# A nanobody against a KTSC domain, mutation by mutation

The surface this nanobody covers is a patch of beta strands with adjoining loops, where hydrophobic side chains lie among polar and charged ones. It belongs to a KTSC domain-containing protein from Negativicutes, and the nanobody meets it with its CDR2 and CDR3 loops.

Target: MELIKVTSSNVAAIGYENGIIEVHFHNGWAYQYPNCNQKIFNDFLNAPSKGQFVHQVLKGHNEVRIL

Starting nanobody: EVQLLESGGGLVQAGDSLRLSCAASGRTSSLYSSGWFRQAPGKEREFVAAIIFIIETAYYADSVKGRFTISRDNAKNTVYLQMNSLKPEDTAIYYCAAAERLRTILLFSPGGYDYWGQGTQVTVSS

Co-folded model of the target and the binder:
Amino acid sequence: MELIKVTSSNVAAIGYENGIIEVHFHNGWAYQYPNCNQKIFNDFLNAPSKGQFVHQVLKGHNEVRIL
Amino acid sequence: EVQLLESGGGLVQAGDSLRLSCAASGRTSSLYSSGWFRQAPGKEREFVAAIIFIIETAYYADSVKGRFTISRDNAKNTVYLQMNSLKPEDTAIYYCAAAERLRTILLFSPGGYDYWGQGTQVTVSS
């Protein structure tokens, strides 16, 4: 999966591959959010607050902490 | 298409420091992550440290946290492992690894990496 570096207080980088959004936080934690699509990822890239997008949109996608 | 060469291993006393280097050559611009693994005689290869290049985030095995530091010199295509406060249980062959694709779930596993160095021996006497 390719990561894209973002400007955010909490989120360091985000990526998308095969219906899965991956989020890396500045504290070193990483989560995968399955059941996503390219449109959701594009909305994430353009979101004014990456942290709020994670909380309001991505939570509830059966996410798993992987790091 | 990428070759990794470790250096910096040796024989030291408990409490000493060593710095391992892993120089990458070939198509190094395709690499996304690197890791250090070690193997003691009769044991399986175990995770030591990893770094994800784009975010420069480092991860460590619990047994080395606070003593070891992984870092990267982007200009030299070289990854380092600074090993401080060495203990006899750190004795092993140390291998560097690199990945052309970030496999985050496998960051701590040998299966997450595409290229491996030959290994460098680190021996810590008491």

All structures and changes in binding here are predictions, with nothing measured. Numbering runs sequentially along each chain, without an antibody scheme. Each step mutates the reference, the best design so far, and is compared with it. Mutations are always in the nanobody.

## Step 1: Thr104Gln

Q: Thr104 in CDR3 hydrogen-bonds to the target's Glu22 and lies against Glu22, Ile66 and Leu67. Can glutamine do the same job?

A: The variant ranks far worse, and the model cannot place it with confidence. Threonine offers a hydroxyl and a methyl close to the backbone, and the longer glutamine probably cannot reproduce that compact fit.

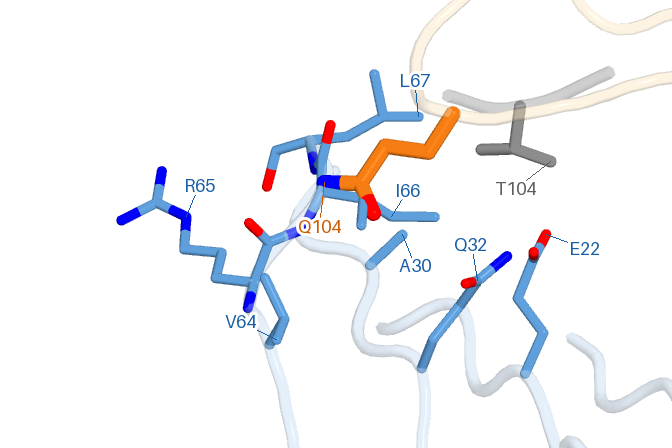
Thr104Gln overlaid on the reference pose near Glu22, Ile66 and Leu67, with the old side chain gray, the new one orange and target residues blue. Each close-up shows one of several predicted models, with close polar atoms joined by dashes; a bond that most other predictions lack is treated as absent in the text.

## Step 2: Ile52Leu

Q: Ile52 in CDR2 only grazes the target's Leu3, His24 and Leu67. What happens with its isomer, leucine?

A: It is predicted to bind worse. Leu52 brushes only His24, although the nanobody's Tyr32 gains a hydrogen bond to the target's Glu2. Isoleucine's shape may matter more than its light contacts suggest.

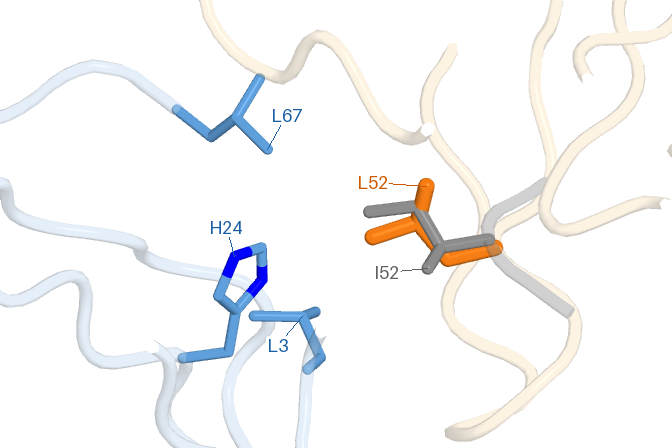
Ile52Leu beside the target's Leu3, His24 and Leu67.

## Step 3: Tyr59Val/Thr104Leu

Q: Tyr59 in CDR2 hydrogen-bonds to the backbone of the target's Gly28 and rests on Gly28 and Leu67, while Thr104 bonds to Glu22. How do purely hydrophobic replacements fare?

A: By the model, this variant is far less likely to bind, and no reliable pose emerges. Both hydrogen-bonding hydroxyls are gone, and either loss could be responsible.

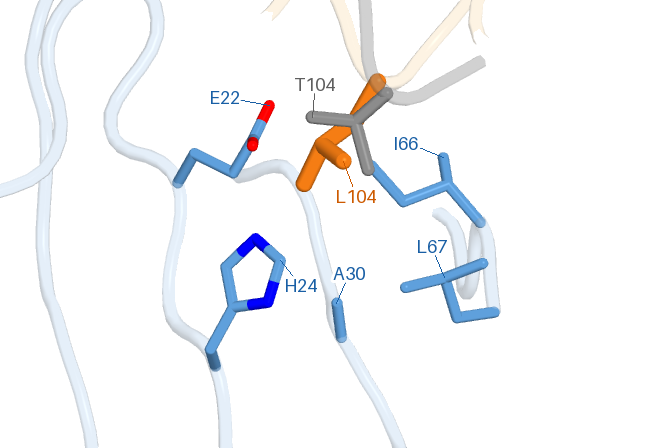
Thr104Leu with the target's Glu22, His24, Ile66 and Leu67.

## Step 4: Ile52His

Q: Would histidine suit the place where Ile52 lightly meets the target's Leu3, His24 and Leu67?

A: A far weaker binder is expected, and its position on the target is uncertain. A polar ring may fit poorly between the two leucines.

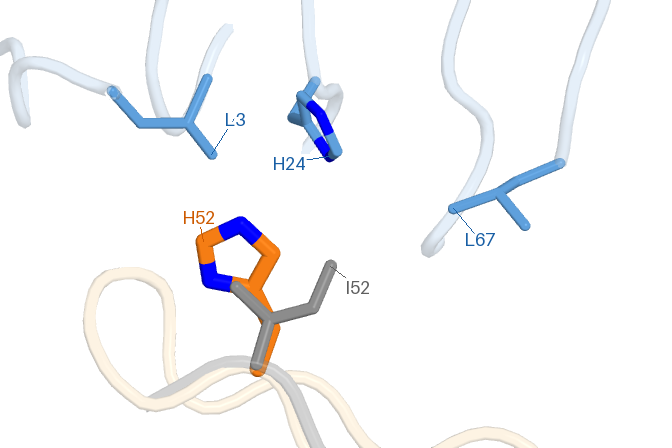
Ile52His overlaid on the reference pose near Leu3, His24 and Leu67.

## Step 5: Phe108Leu

Q: Phe108 in CDR3 lies against the target's Leu67. What if leucine replaces the ring?

A: The design ranks about the same, so the reference stays. Leu108 still covers Leu67, suggesting that this contact needs hydrophobic bulk but not aromaticity.

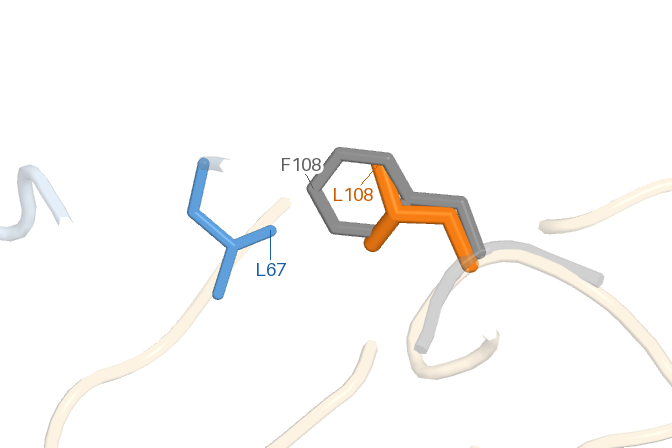
Phe108Leu next to the target's Leu67.

## Step 6: Tyr59Val/Thr104Lys

Q: Tyr59 bonds to the target's Gly28, and Thr104 to its acidic Glu22. How does valine at 59 fare alongside a positively charged lysine at 104?

A: Predicted binding is far weaker, with no dependable pose. Lysine may be too long to exploit the opposite charge, but the loss of Tyr59 could also explain the result.

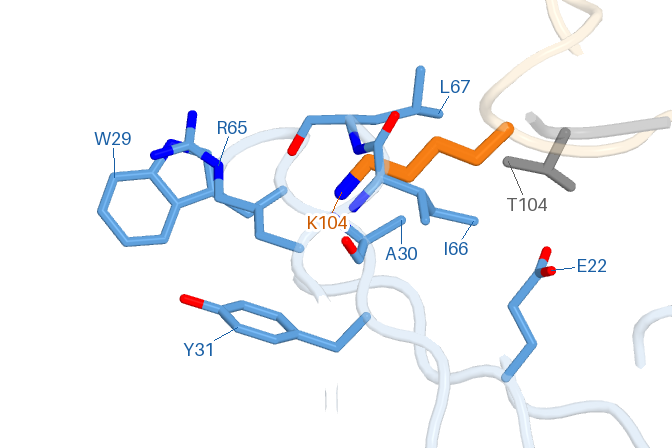
Thr104Lys overlaid on the reference pose near Glu22, Ile66 and Leu67.

## Step 7: Ser33Asn

Q: Ser33 in CDR1 has no lasting contact with the target. Does asparagine there make a difference?

A: It ranks better and becomes the reference. Asn33 makes no lasting contact either, so the contacts do not explain the gain.

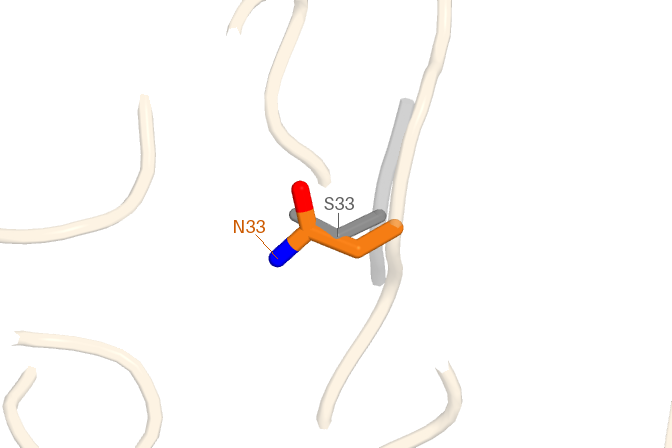
Ser33Asn, with no target residue near enough to be drawn.

## Step 8: Tyr32Ala/Arg101Ser

Q: Tyr32 in CDR1 skims the target's Glu2, and Arg101 in CDR3 forms a salt bridge with its Glu17. What follows when both shrink?

A: The variant is predicted to bind more tightly and is the new reference, keeping Asn33. Ala32 makes no stable contact, while Ser101 trades the salt bridge for a hydrogen bond to the backbone of the target's Met1. A short side chain may secure that chain end with less loss of flexibility, though either mutation could supply the gain.

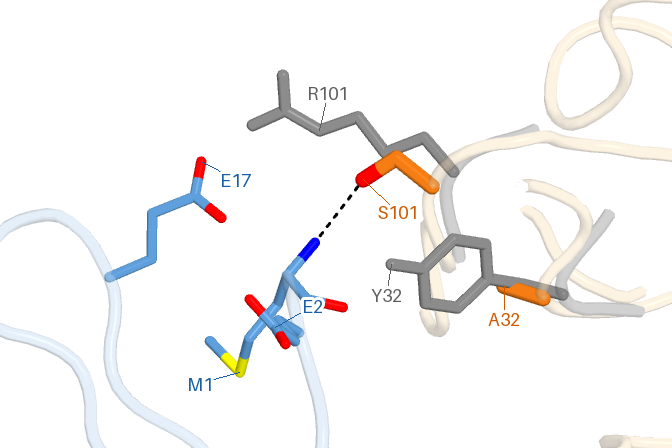
Tyr32Ala/Arg101Ser with the target's Met1, Glu2 and Glu17.

## Step 9: Tyr59Trp/Leu102Tyr

Q: Tyr59 contacts the target's Gly28 and Leu67. Leu102 in CDR3 forms a backbone-to-backbone hydrogen bond with the target's Met1 and leans on Leu3. How do larger aromatics fare at both positions?

A: They rank far worse, and the model finds no convincing pose. Either ring might crowd the interface, and tryptophan also lacks tyrosine's hydroxyl.

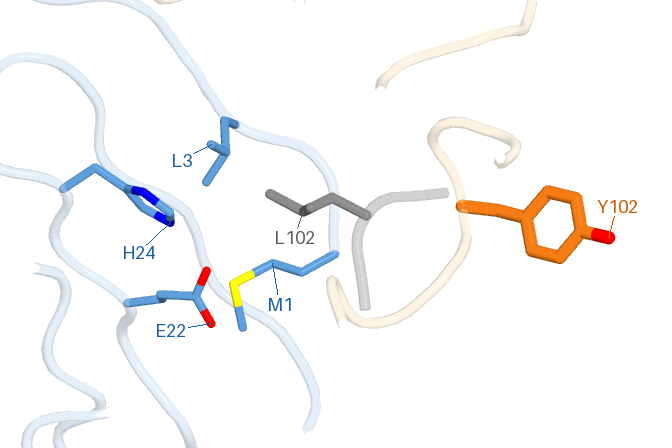
Leu102Tyr overlaid on the reference pose near Met1, Leu3, Glu22 and His24.

## Step 10: Ser101Trp

Q: Ser101 hydrogen-bonds to the backbone of the target's Met1. What does tryptophan's broad surface do here?

A: It makes binding far less likely, by the model. Trp101 holds no steady contact with the target, so it apparently gives up the hydrogen bond without gaining any packing.

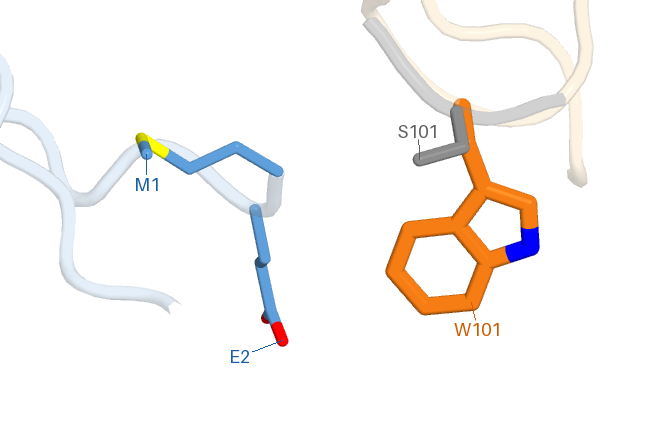
Ser101Trp near the target's Met1 and Glu2.

## Step 11: Leu102Glu/Leu107Gly

Q: In CDR3, Leu102 meets the target's Met1 and Leu3, and Leu107 sits against its Leu67. What comes of glutamate and glycine in their places?

A: The pair is predicted to bind far worse, and the pose is unresolved. Putting a charge beside Leu3 and removing a side chain from Leu67 could each undo hydrophobic packing.

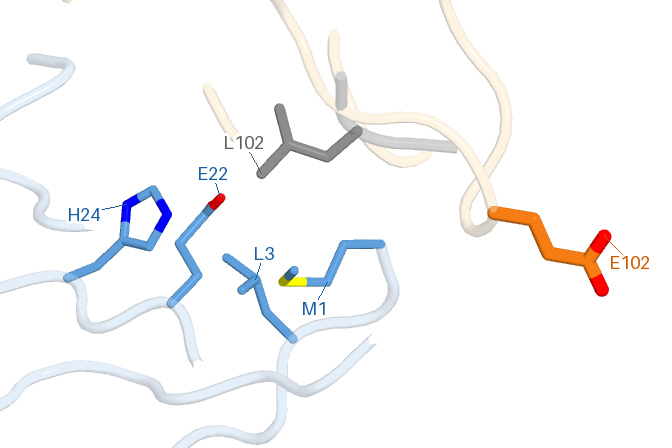
Leu102Glu overlaid on the reference pose near Met1, Leu3, Glu22 and His24.

## Step 12: Ile54Val/Leu102Tyr

Q: Ile54 in CDR2 rests on the target's Leu3 and Lys5, and Leu102 also touches Leu3. What if the first shrinks and the second grows?

A: The result ranks far worse. Val54 loses Lys5, and Tyr102 keeps the backbone bond to Met1 but loses Leu3. Ser101's bond to Met1 also goes, as does Thr104's packing with Ile66 and Leu67. The ring may displace CDR3, though valine's share cannot be separated.

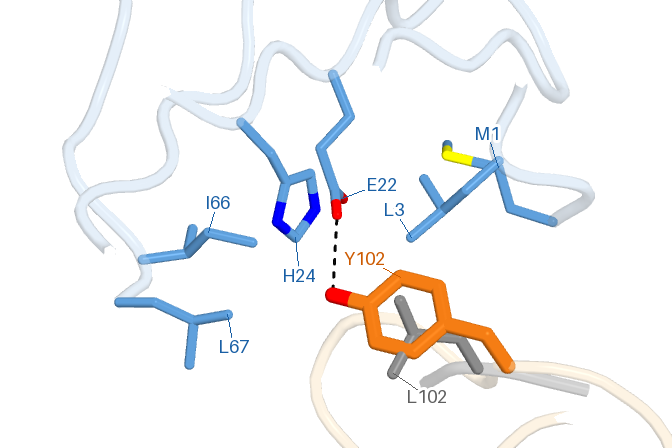
Leu102Tyr among the target's Met1, Leu3, Glu22, His24, Ile66 and Leu67.

## Step 13: Ile54Met/Tyr59Leu

Q: Ile54 touches the target's Leu3 and Lys5, while Tyr59 touches its Gly28 and Leu67. How do methionine and leucine compare?

A: The model expects a far weaker binder. Met54 adds the target's Ile4 to its contacts, but Leu59 retains only Leu67. Losing the Gly28 hydrogen bond is a plausible cause, although methionine may also cost something.

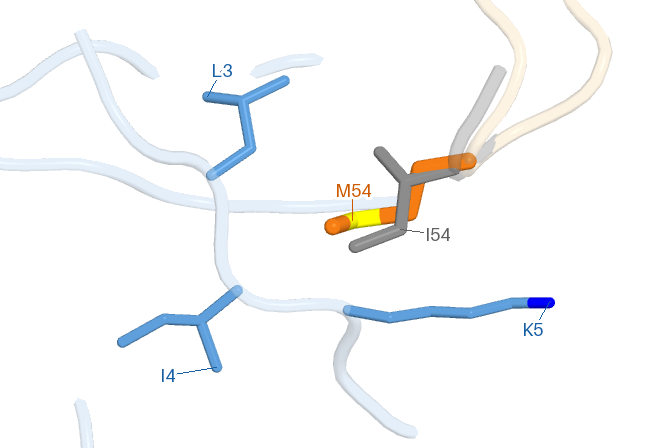
Ile54Met beside the target's Leu3, Ile4 and Lys5.

## Step 14: Tyr59Val/Leu107Val

Q: Tyr59 and Leu107 both lie against the target's Leu67, and Tyr59 also bonds to Gly28. What does valine do at both sites?

A: This design is predicted to bind far more weakly. Val59 keeps Leu67 but loses Gly28, and Val107 has no persistent contact. Thr104 newly meets the target's His24, yet the valines seem too short to replace what was lost.

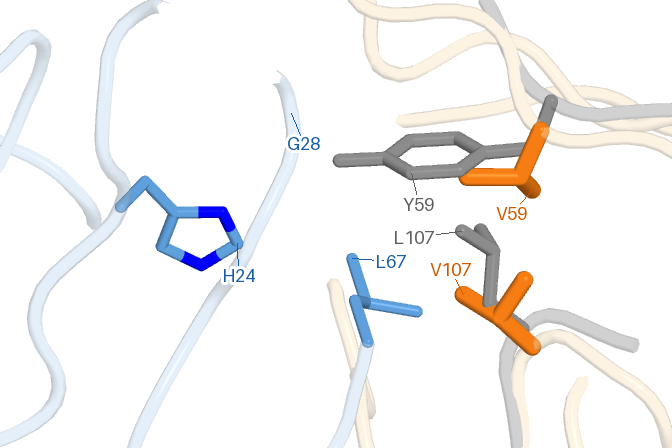
Tyr59Val/Leu107Val with the target's His24, Gly28 and Leu67.

## Step 15: Phe108Ser

Q: Phe108 covers part of the target's Leu67. Can a small polar serine stand in?

A: Serine ranks far worse and no longer holds on to the target. Since leucine was tolerated here, the likely cause is lost hydrophobic contact.

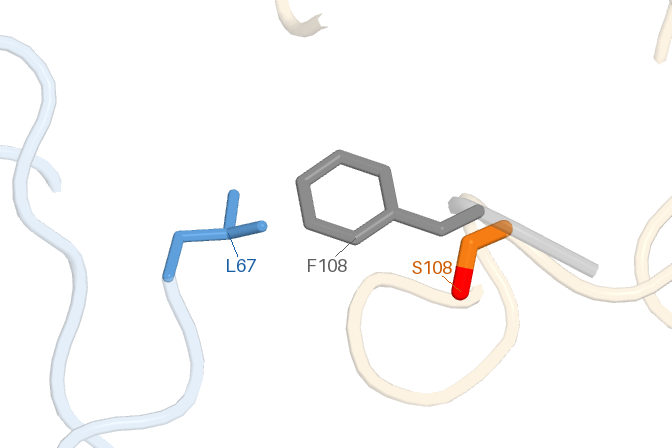
Phe108Ser near the target's Leu67.

## Step 16: Ile52Phe/Ser101Lys

Q: Ile52 brushes the target's Leu3, His24 and Leu67, and Ser101 bonds to its Met1. What do the larger phenylalanine and lysine bring?

A: They are predicted to bind far worse. Phe52 presses against His24 and Leu67, while Lys101 merely grazes Met1. The lost hydrogen bond, crowding by the ring, or both may outweigh the added packing.

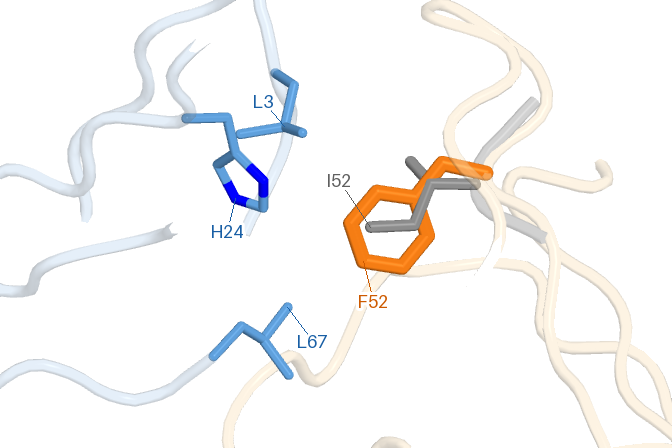
Ile52Phe with the target's Leu3, His24 and Leu67.

## Step 17: Ser101Asp/Ile105Thr

Q: Ser101 bonds to the target's Met1, and Ile105 in CDR3 lies on its Gln32 and Ile66. How do aspartate and threonine fare?

A: Predicted binding is essentially unchanged, and the reference stands. Asp101 keeps the bond to Met1, though it sits near the like-charged Glu17 of the target. Thr105 keeps Ile66 but loses Gln32. Preserving the Met1 bond may be what makes the pair tolerable.

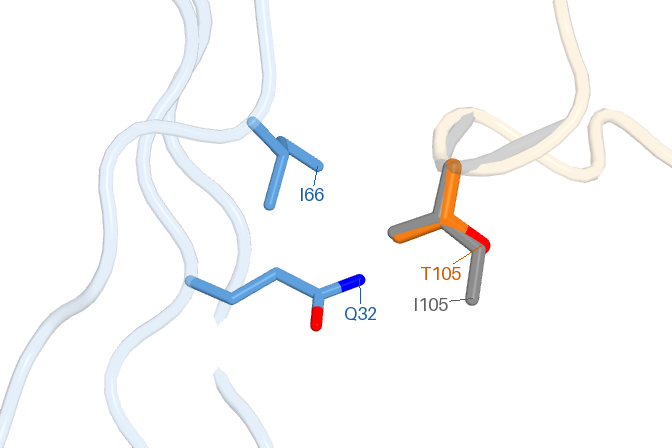
Ile105Thr beside the target's Gln32 and Ile66.

## Step 18: Phe108Arg/Ser109Asn

Q: Phe108 rests on the target's Leu67, while its CDR3 neighbor Ser109 makes no stable contact. What happens with arginine and asparagine?

A: The variant ranks worse. Arg108 only skims Ile66 and Leu67, and Asn109 has no stable contact. Arginine's charged tip probably suits this hydrophobic spot poorly, although its effect is not isolated.

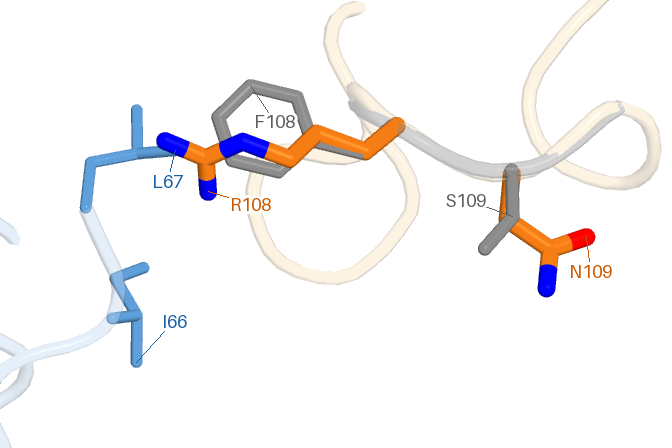
Phe108Arg/Ser109Asn near the target's Ile66 and Leu67.

## Step 19: Ile54Met/Tyr59Trp

Q: Ile54 lies on the target's Leu3 and Lys5, and Tyr59 both touches and bonds to its Gly28. How does methionine fare when paired with tryptophan?

A: By the model, this pair is far less likely to bind. Met54 again adds Ile4, and Trp59 contacts Gly28 and Leu67 without the hydrogen bond. This suggests that tyrosine's hydroxyl matters, but Met54 could also be at fault.

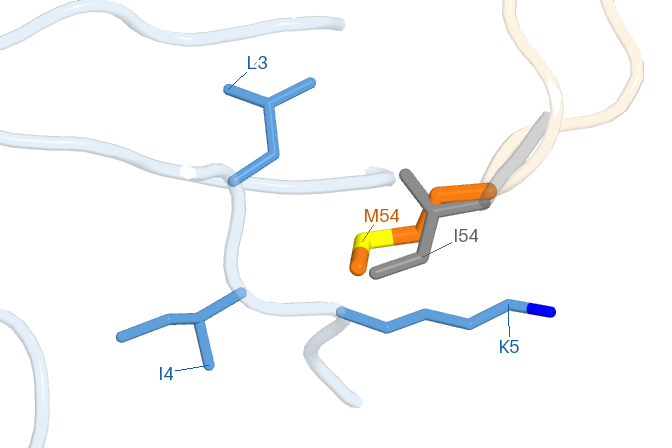
Ile54Met against the target's Leu3, Ile4 and Lys5.

## The best design

The best design is the reference from step 8, carrying Tyr32Ala/Ser33Asn/Arg101Ser. It ranks far better than the start, and its interface is predicted with confidence.

Final nanobody: EVQLLESGGGLVQAGDSLRLSCAASGRTSSLANSGWFRQAPGKEREFVAAIIFIIETAYYADSVKGRFTISRDNAKNTVYLQMNSLKPEDTAIYYCAAAESLRTILLFSPGGYDYWGQGTQVTVSS

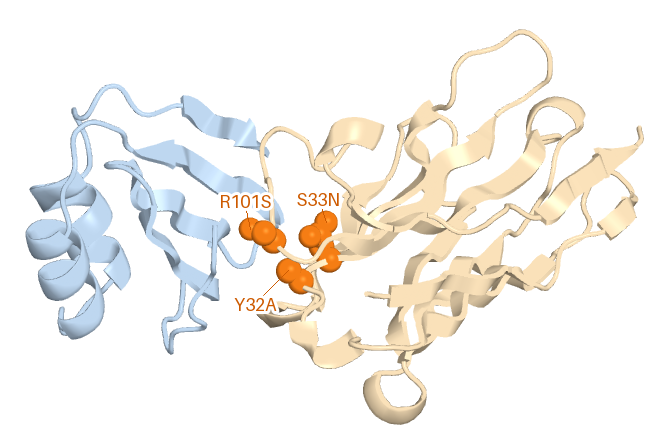
The final complex, with the target pale blue, the nanobody pale orange and the side chains that differ from the start as orange spheres.

## What this target wants

The predictions favor hydrophobic cover for the target's Leu3 and Leu67. The nanobody's Ile54 and Leu102 cover Leu3, while Tyr59, Thr104, Leu107 and Phe108 gather around Leu67. Position 108 accepts phenylalanine or leucine, and isoleucine is preferred at 52. Ile55, never varied, lies on the target's Ala12 and His24. Ile105 meets its Gln32 and Ile66, with threonine tolerated in one pairing.

The model also favors well-placed hydrogen bonds: Thr104 to the target's Glu22, Tyr59 to its Gly28 backbone, and both the Leu102 backbone and a short polar residue at 101 to its Met1 backbone. In CDR1, Asn33 is favored for reasons the contacts do not show. Positions 54, 59, 102 and 107 were changed only in pairs, so their individual importance is less certain.

The predictions argue against longer side chains at 104, rings at 52, 101 or 102, small polar or charged residues at 108, and giving up a hydrogen bond for extra packing.